Client: The target is an HMA domain-containing protein from Phytohabitans suffuscus: MPAAFSLTVAGMTTAFTAMDVVSIVENLPGVHRAQASVPAGRVVVDADPAGIDPHTLAAVLTTAGYPSLLEQP

The starting nanobody, numbered sequentially, is: EVQLVESGGGLVQPGGSLRLSCAASGYTSSILVRGWYRQAPGKGREFVAAISSGGRTLYADSVKGRFTISRDNSKNTVYLQMNSLRAEDTAVYYCAALARIGGPRDYWGQGTQVTVSS

The two are predicted to dock like this:
């Protein structure tokens, strides 16, 4: 079943960084769509949790230079 | 490092068109996003348009339907086709790139003046 996961993303402060964040996440297996908000410092990811561990989303973004945390529901 | 060189600015009448170019050199394989910002006198710099390495585009609402960003990867060049120009489009247009060199890093061109005036 698809689900939505929210992450707090540091360093995503411009349209360009938001596009990079969305591109990184949308290229991961199991991810259907990502939507970034620069004012909120947040990305919402629609993904299949059977296809990706949501903690992997935070780890991948952090490794790419955007320190990130999975938000609690 | 990444270097960006803009060209194509000028004076144009309302309703006219211009095409801006931005050629990139240096570590161009590290570029993740390219695009354009603009700054009118006395105002902050505002996002105009961007294209990702995968070809995804994004536009500011104020330019949607009038401006088109495109790229020619063989020349490491992005273009901004500006149609239906209005006086409020008058600004210095800056080419910009985001690259990953260590972490994400911004690069800027020198700027090119676009003036829309009768």
């Amino acid at each position: 079943m698809p689900a939505a996961f929210s992450l707090t993303v540091a360093g995503m402060t411009t349209a360009f960084t938001a596009m990079d964040v969305v591109s990184i996440v949308e290229n991961l297996p199991g991810v259907h769509r990502a939507q970034a908000s620069v004012p909120a410092g947040r990305v919402v990811v629609d993904a299949d949790p059977a296809g990706i561990d949501p903690h992997t989303l935070a780890a991948v973004l952090t490794t790419a230079g955007y320190p990130s945390l999975l938000e609690q529901p | 490092e990444v270097q960006l060189v803009e060209s194509g600015g000028g004076l144009v009448q309302p309703g006219g068109s211009l095409r801006l170019s931005c050629a990139a050199s240096g570590y161009t394989s590290s570029i993740l996003v390219r695009g354009w910002y603009r700054q009118a006198p006395g105002k902050g710099r505002e996002f105009v348009a961007a294209i990702s390495s995968g070809g995804r585009t994004l536009y500011a609402d104020s330019v949607k339907g009038r401006f088109t960003i495109s790229r020619d990867n063989s020349k490491n060049t992005v273009y901004l086709q500006m149609n239906s120009l209005r006086a409020e489009d008058t600004a210095v247009y800056y080419c910009a790139a985001l690259a990953r060199i260590g972490g994400p890093r911004d690069y800027w061109g020198q700027g090119t003046q676009v003036t829309v005036s009768s």

Consultant: All structures and binding effects here, however plausible, are predictions rather than measurements.

Client: How does changing binder Leu32 to His and Ala50 to Asp alter the interaction?

Consultant: It is predicted to be greatly diminished, with no reliable pose. Leu32 in CDR1 normally rests against target Asp20, and Ala50 in CDR2 against target Phe16 and Met19. Burying a charge beside those two hydrophobic residues is probably costly, though His32 may contribute.

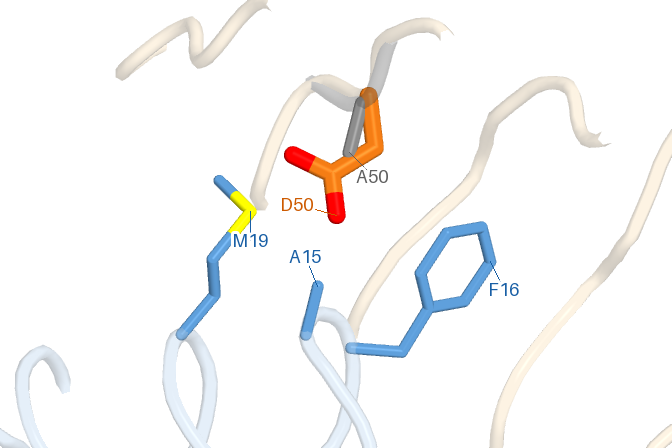
Ala50 to Asp overlaid on the earlier pose near target Ala15, Phe16 and Met19, with the old side chain gray, the new orange and the target blue. In every panel, a dashed line is a polar contact in that particular model; a bond that most other predictions lack is treated as absent in the text.

Client: Is the mutant with Arg34 to Phe, Gly35 to Val, Arg56 to Tyr and Ala96 to Gln worse than the working design?

Consultant: Yes, far worse in prediction, without a convincing pose. Tyrosine cannot replace Arg56's salt bridge to target Glu26, and larger residues at 35 and 96 may crowd target Phe16.

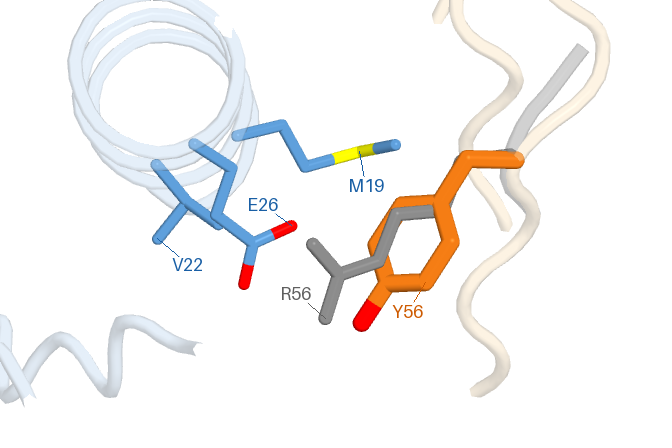
Arg56 to Tyr overlaid on the earlier pose near target Met19, Val22 and Glu26.

Client: I'm considering Leu58 to Glu and Asp106 to Glu. Worth it?

Consultant: Probably, yes. A gain in binding is predicted, so both enter the working design. In CDR3, Asp106 has no steady contact, whereas the longer Glu106 reaches target Thr14, packing and hydrogen bonding there. Position 58 keeps its contact with target Met19, while Leu32 loosens from target Asp20.

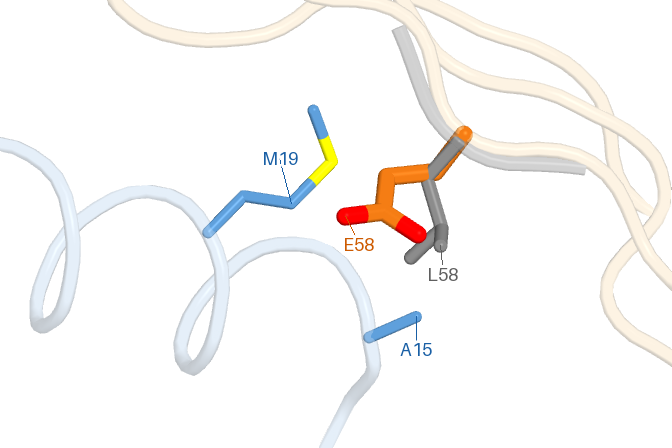
Leu58 to Glu beside target Ala15 and Met19.

Client: What do Ser52 to Asn and Pro104 to Ile do?

Consultant: They leave predicted binding essentially unaltered, and neither is kept. Asn52 only grazes target Met19 and Ser23. Ile104 retains proline's contact with target Tyr66 but loses Gly65. Elsewhere, Arg100 gains packing against target Ala64 and Glu106 loses packing against Thr14.

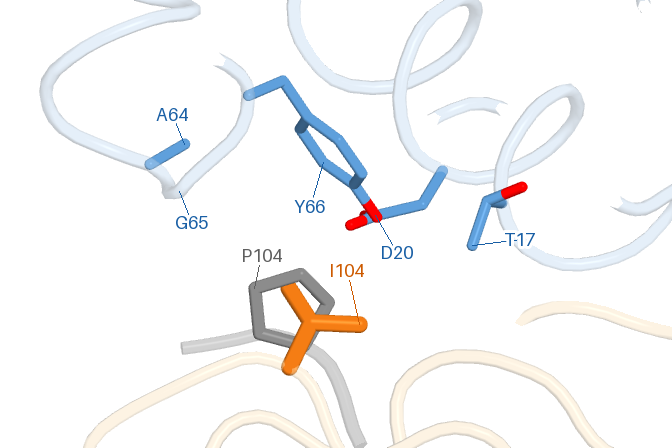
Pro104 to Ile near target Ala64, Gly65 and Tyr66.

Client: Is binding worse with Leu32 to Asn, Val33 to Ile, Gly35 to Arg and Glu106 to Asp?

Consultant: Yes, the prediction is much worse, and the pose is uncertain. Gly35 lies close to target Phe16, where a long, charged arginine may not fit. Shortening Glu106 probably also forfeits the hydrogen bond to target Thr14.

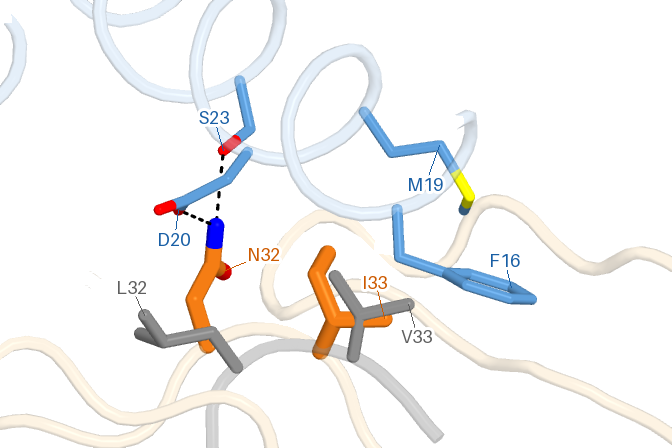
Val33 to Ile and Leu32 to Asn near target Phe16, Met19 and Asp20.

Client: Are Leu32 to Asn, Val33 to Lys, Gly35 to Ala and Glu106 to Leu worth trying?

Consultant: Probably not; binding is predicted to fall sharply, leaving no dependable pose. Lysine puts a charge where Val33 meets target Phe16 and Met19, and leucine's side chain cannot hydrogen bond to Thr14. Either could hurt.

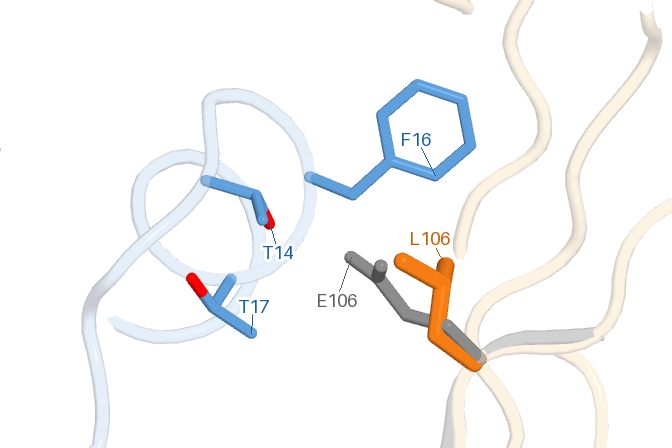
Glu106 to Leu overlaid on the earlier pose near target Thr14, Phe16 and Thr17.

Client: How do Leu32 to Tyr and Ile51 to Trp affect the interaction?

Consultant: Little changes in predicted binding, so the working design stands. Like their predecessors, the aromatics only brush target Asp20 and Met19, respectively. Val33 and Arg100 gain some packing, but Arg100 loses its hydrogen bond to the target's Ala64 backbone.

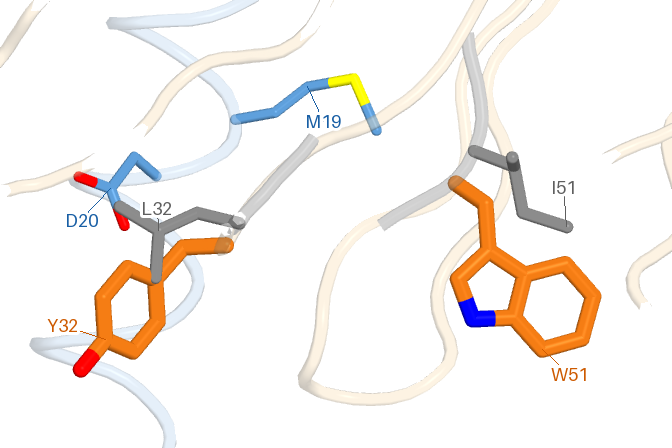
Leu32 to Tyr and Ile51 to Trp near target Met19 and Asp20.

Client: Is the mutant with Arg34 to Met and Glu58 to Leu worse?

Consultant: No, predicted binding is comparable, and it is not adopted. Either residue at 34 skims target Phe16, and either at 58 lies against Met19. This suggests that Glu106 supplies the earlier gain.

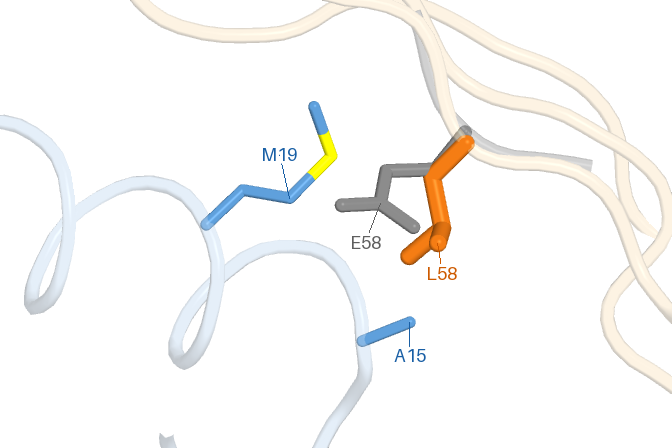
Glu58 to Leu beside target Ala15 and Met19.

Client: Would Val33 to Ile, Arg34 to Met, Ala96 to Gly and Gly102 to Arg pay off?

Consultant: Probably, yes. Predicted binding improves, and all four carry forward. Ile33 keeps target Phe16 and Met19 and adds Asp20. Gly96 withdraws from Phe16, which now meets the binder's framework Trp108 instead of Phe47, perhaps because removing a methyl group lets the ring settle differently. Met34 remains marginal, and Arg102 makes no lasting contact.

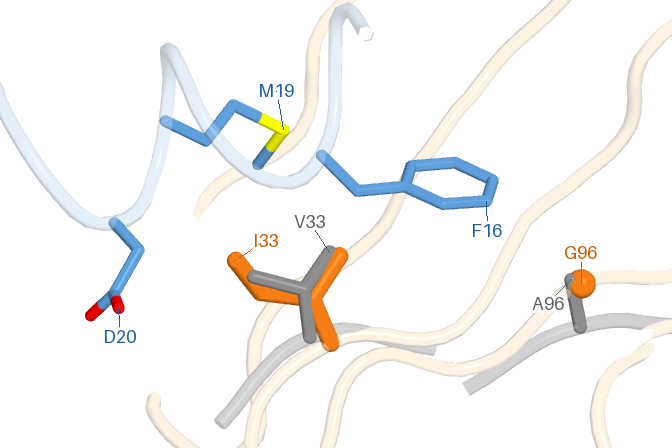
Val33 to Ile and Ala96 to Gly around target Phe16, Met19 and Asp20.

Client: What is the effect of Leu32 to Ile and Leu98 to Glu?

Consultant: The modelled interaction is severely diminished, with no trustworthy pose. Leu98 in CDR3 covers target Phe16, Thr17 and Asp20. Glutamate there would bring a negative charge between an aromatic ring and another acid, making it the likelier cause.

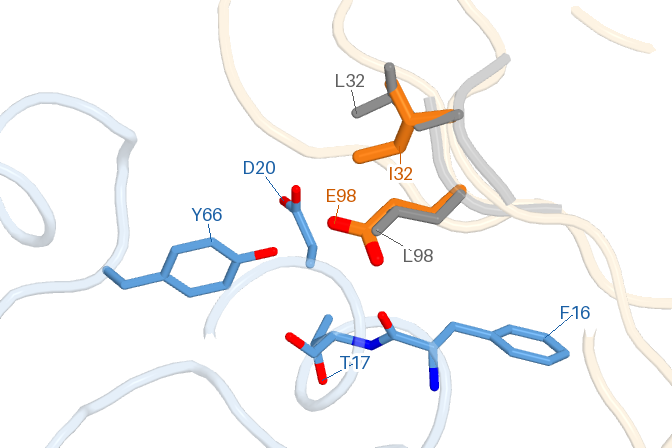
Leu98 to Glu and Leu32 to Ile overlaid on the earlier pose near target Phe16, Thr17 and Asp20.

Client: Do Gly35 to Ala and Arg100 to Asn make binding worse?

Consultant: Yes, far worse by prediction, and no clear pose emerges. Arg100 forms a salt bridge with target Asp20 and a hydrogen bond to the Ala64 backbone. Short, neutral asparagine is unlikely to replace either, and Ala35 may crowd target Phe16.

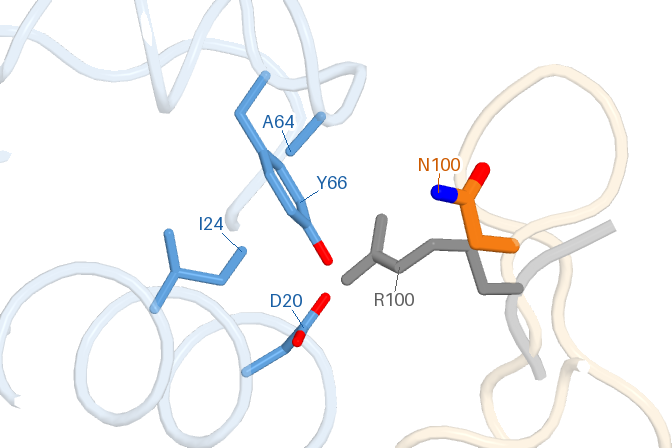
Arg100 to Asn near target Asp20, Ile24, Ala64 and Tyr66.

Client: Is it worth changing Leu98 to Phe and Pro104 to Leu?

Consultant: Probably not; a large drop in binding is expected. Phe98 still touches target Phe16, Thr17 and Asp20, while Leu104 keeps Tyr66 and loses Gly65. The contacts don't explain so large a drop. Since isoleucine at 104 loses the same contact with little apparent cost, I suspect the bulky ring at 98.

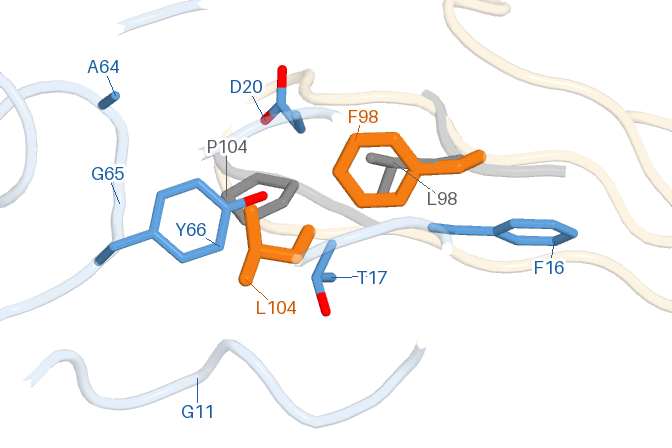
Leu98 to Phe and Pro104 to Leu near target Phe16, Thr17, Asp20, Gly65 and Tyr66.

Client: How do Gly35 to Leu and Gly96 to Phe alter things?

Consultant: Predicted binding is drastically weakened, with no credible pose. Both glycines border target Phe16, so large side chains probably fill the space its ring needs.

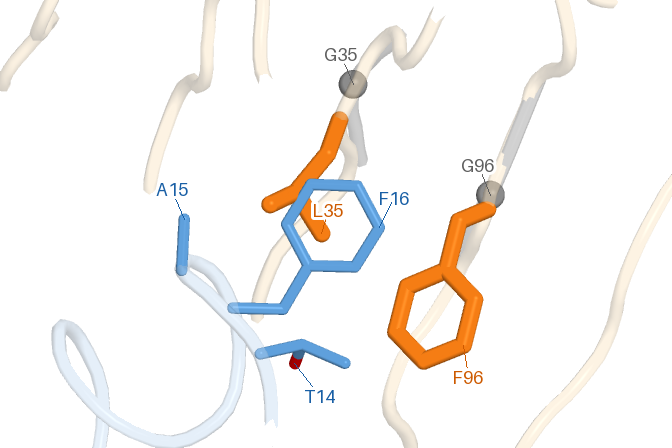
Gly96 to Phe and Gly35 to Leu overlaid on the earlier pose near target Thr14, Ala15 and Phe16.

Client: Is the mutant with Gly96 to Ala and Ile101 to Leu worse?

Consultant: Yes, it is predicted to be worse. Ala96 presses on target Phe16 again, and the ring trades binder Trp108 for Phe47. Neither residue at 101 contacts the target steadily, which points to the restored methyl group, without proving it.

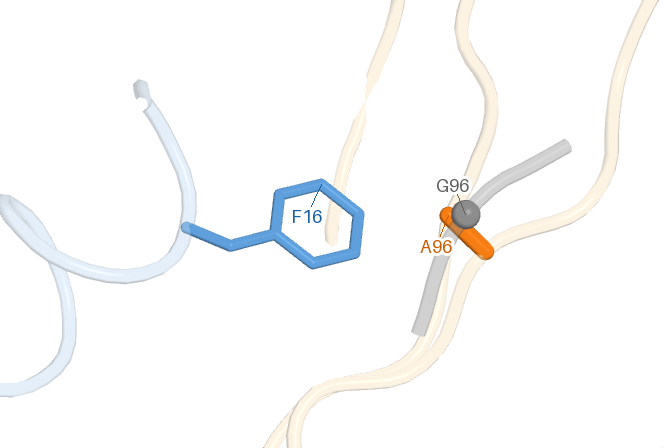
Gly96 to Ala beside target Phe16.

Client: Is there any benefit in Arg100 to Tyr and Glu106 to Asn?

Consultant: Probably not; predicted binding falls steeply, and the pose is unresolved. Tyrosine lacks the positive charge that pairs with target Asp20, and asparagine may be too short to reach Thr14.

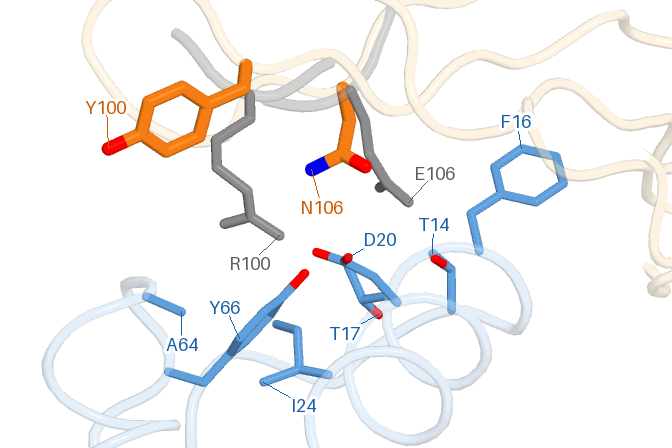
Glu106 to Asn and Arg100 to Tyr overlaid on the earlier pose near target Thr14, Asp20 and Ala64.

Client: What happens with Leu32 to Ile and Gly103 to Leu?

Consultant: The predicted interaction is enhanced, and both join the working design. Ile32 packs against target Asp20, which leucine only grazes. Leu103 extends glycine's faint contact with target Ala64 to Thr63 and Gly65. Arg100 also settles against Ala64, though Pro104 loses Gly65. Either change could supply the gain.

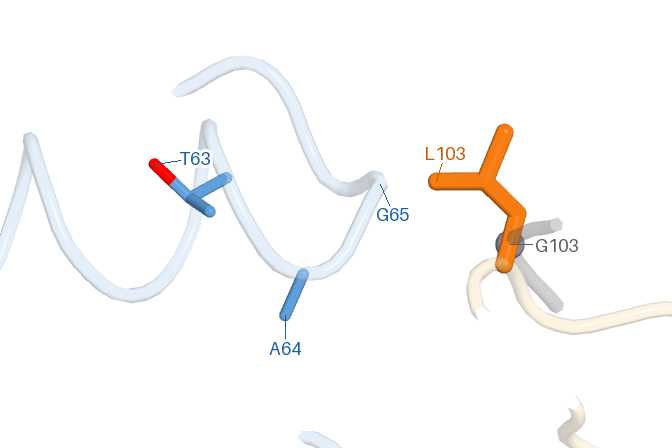
Gly103 to Leu beside target Thr63, Ala64 and Gly65.

Client: Do Ile32 to Val and Gly35 to His give a worse binder?

Consultant: Yes, a far worse one in prediction, with no settled pose. Valine may lose some contact with target Asp20, but histidine crowding Phe16 seems the larger problem.

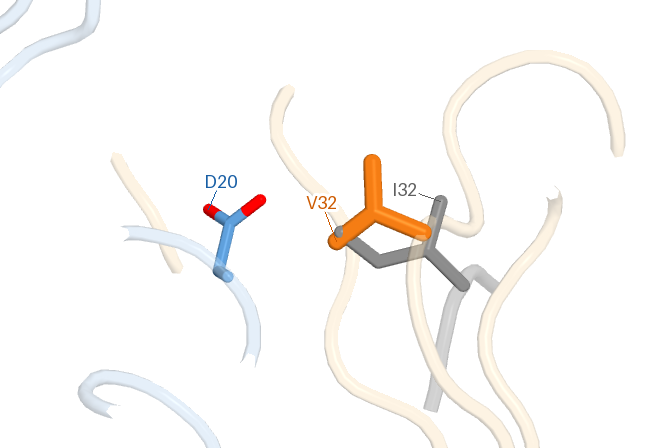
Ile32 to Val beside target Asp20.

Client: Which design is best overall?

Consultant: The working design with Ile32, Ile33, Met34, Glu58, Gly96, Arg102, Leu103 and Glu106. It is predicted to bind far better than the start, with a confidently modelled interface.

Its sequence is: EVQLVESGGGLVQPGGSLRLSCAASGYTSSIIIMGWYRQAPGKGREFVAAISSGGRTEYADSVKGRFTISRDNSKNTVYLQMNSLRAEDTAVYYCGALARIRLPREYWGQGTQVTVSS

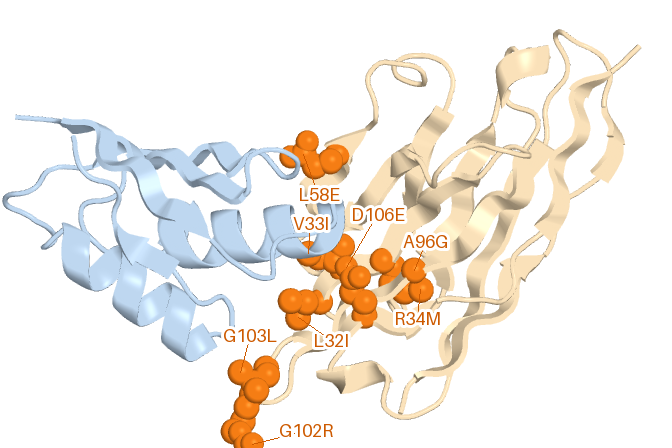
The final complex, with the target pale blue, the binder pale orange and the side chains that differ from the start as orange spheres.

Client: What does this target want from a binder?

Consultant: The predictions favor a roomy hydrophobic pocket for target Phe16, lined by binder Ile33, Tyr37, Ala50, Leu98 and Trp108, with glycines at 35 and 96. Every mutant replacing Gly35 fares far worse, although each carries other changes too.

Around that pocket, they favor polar partners with reach: Arg100 for target Asp20 and the Ala64 backbone, Arg56 for Glu26, and Glu106 for Thr14. Binder Ile32 adds packing against target Asp20, and Pro104 against Tyr66, while position 58 accepts leucine or glutamate beside Met19.

They argue against charges at binder positions 33, 50 and 98, bulk at 35 and 96, an aromatic ring at 98, and giving up Arg100 or Glu106.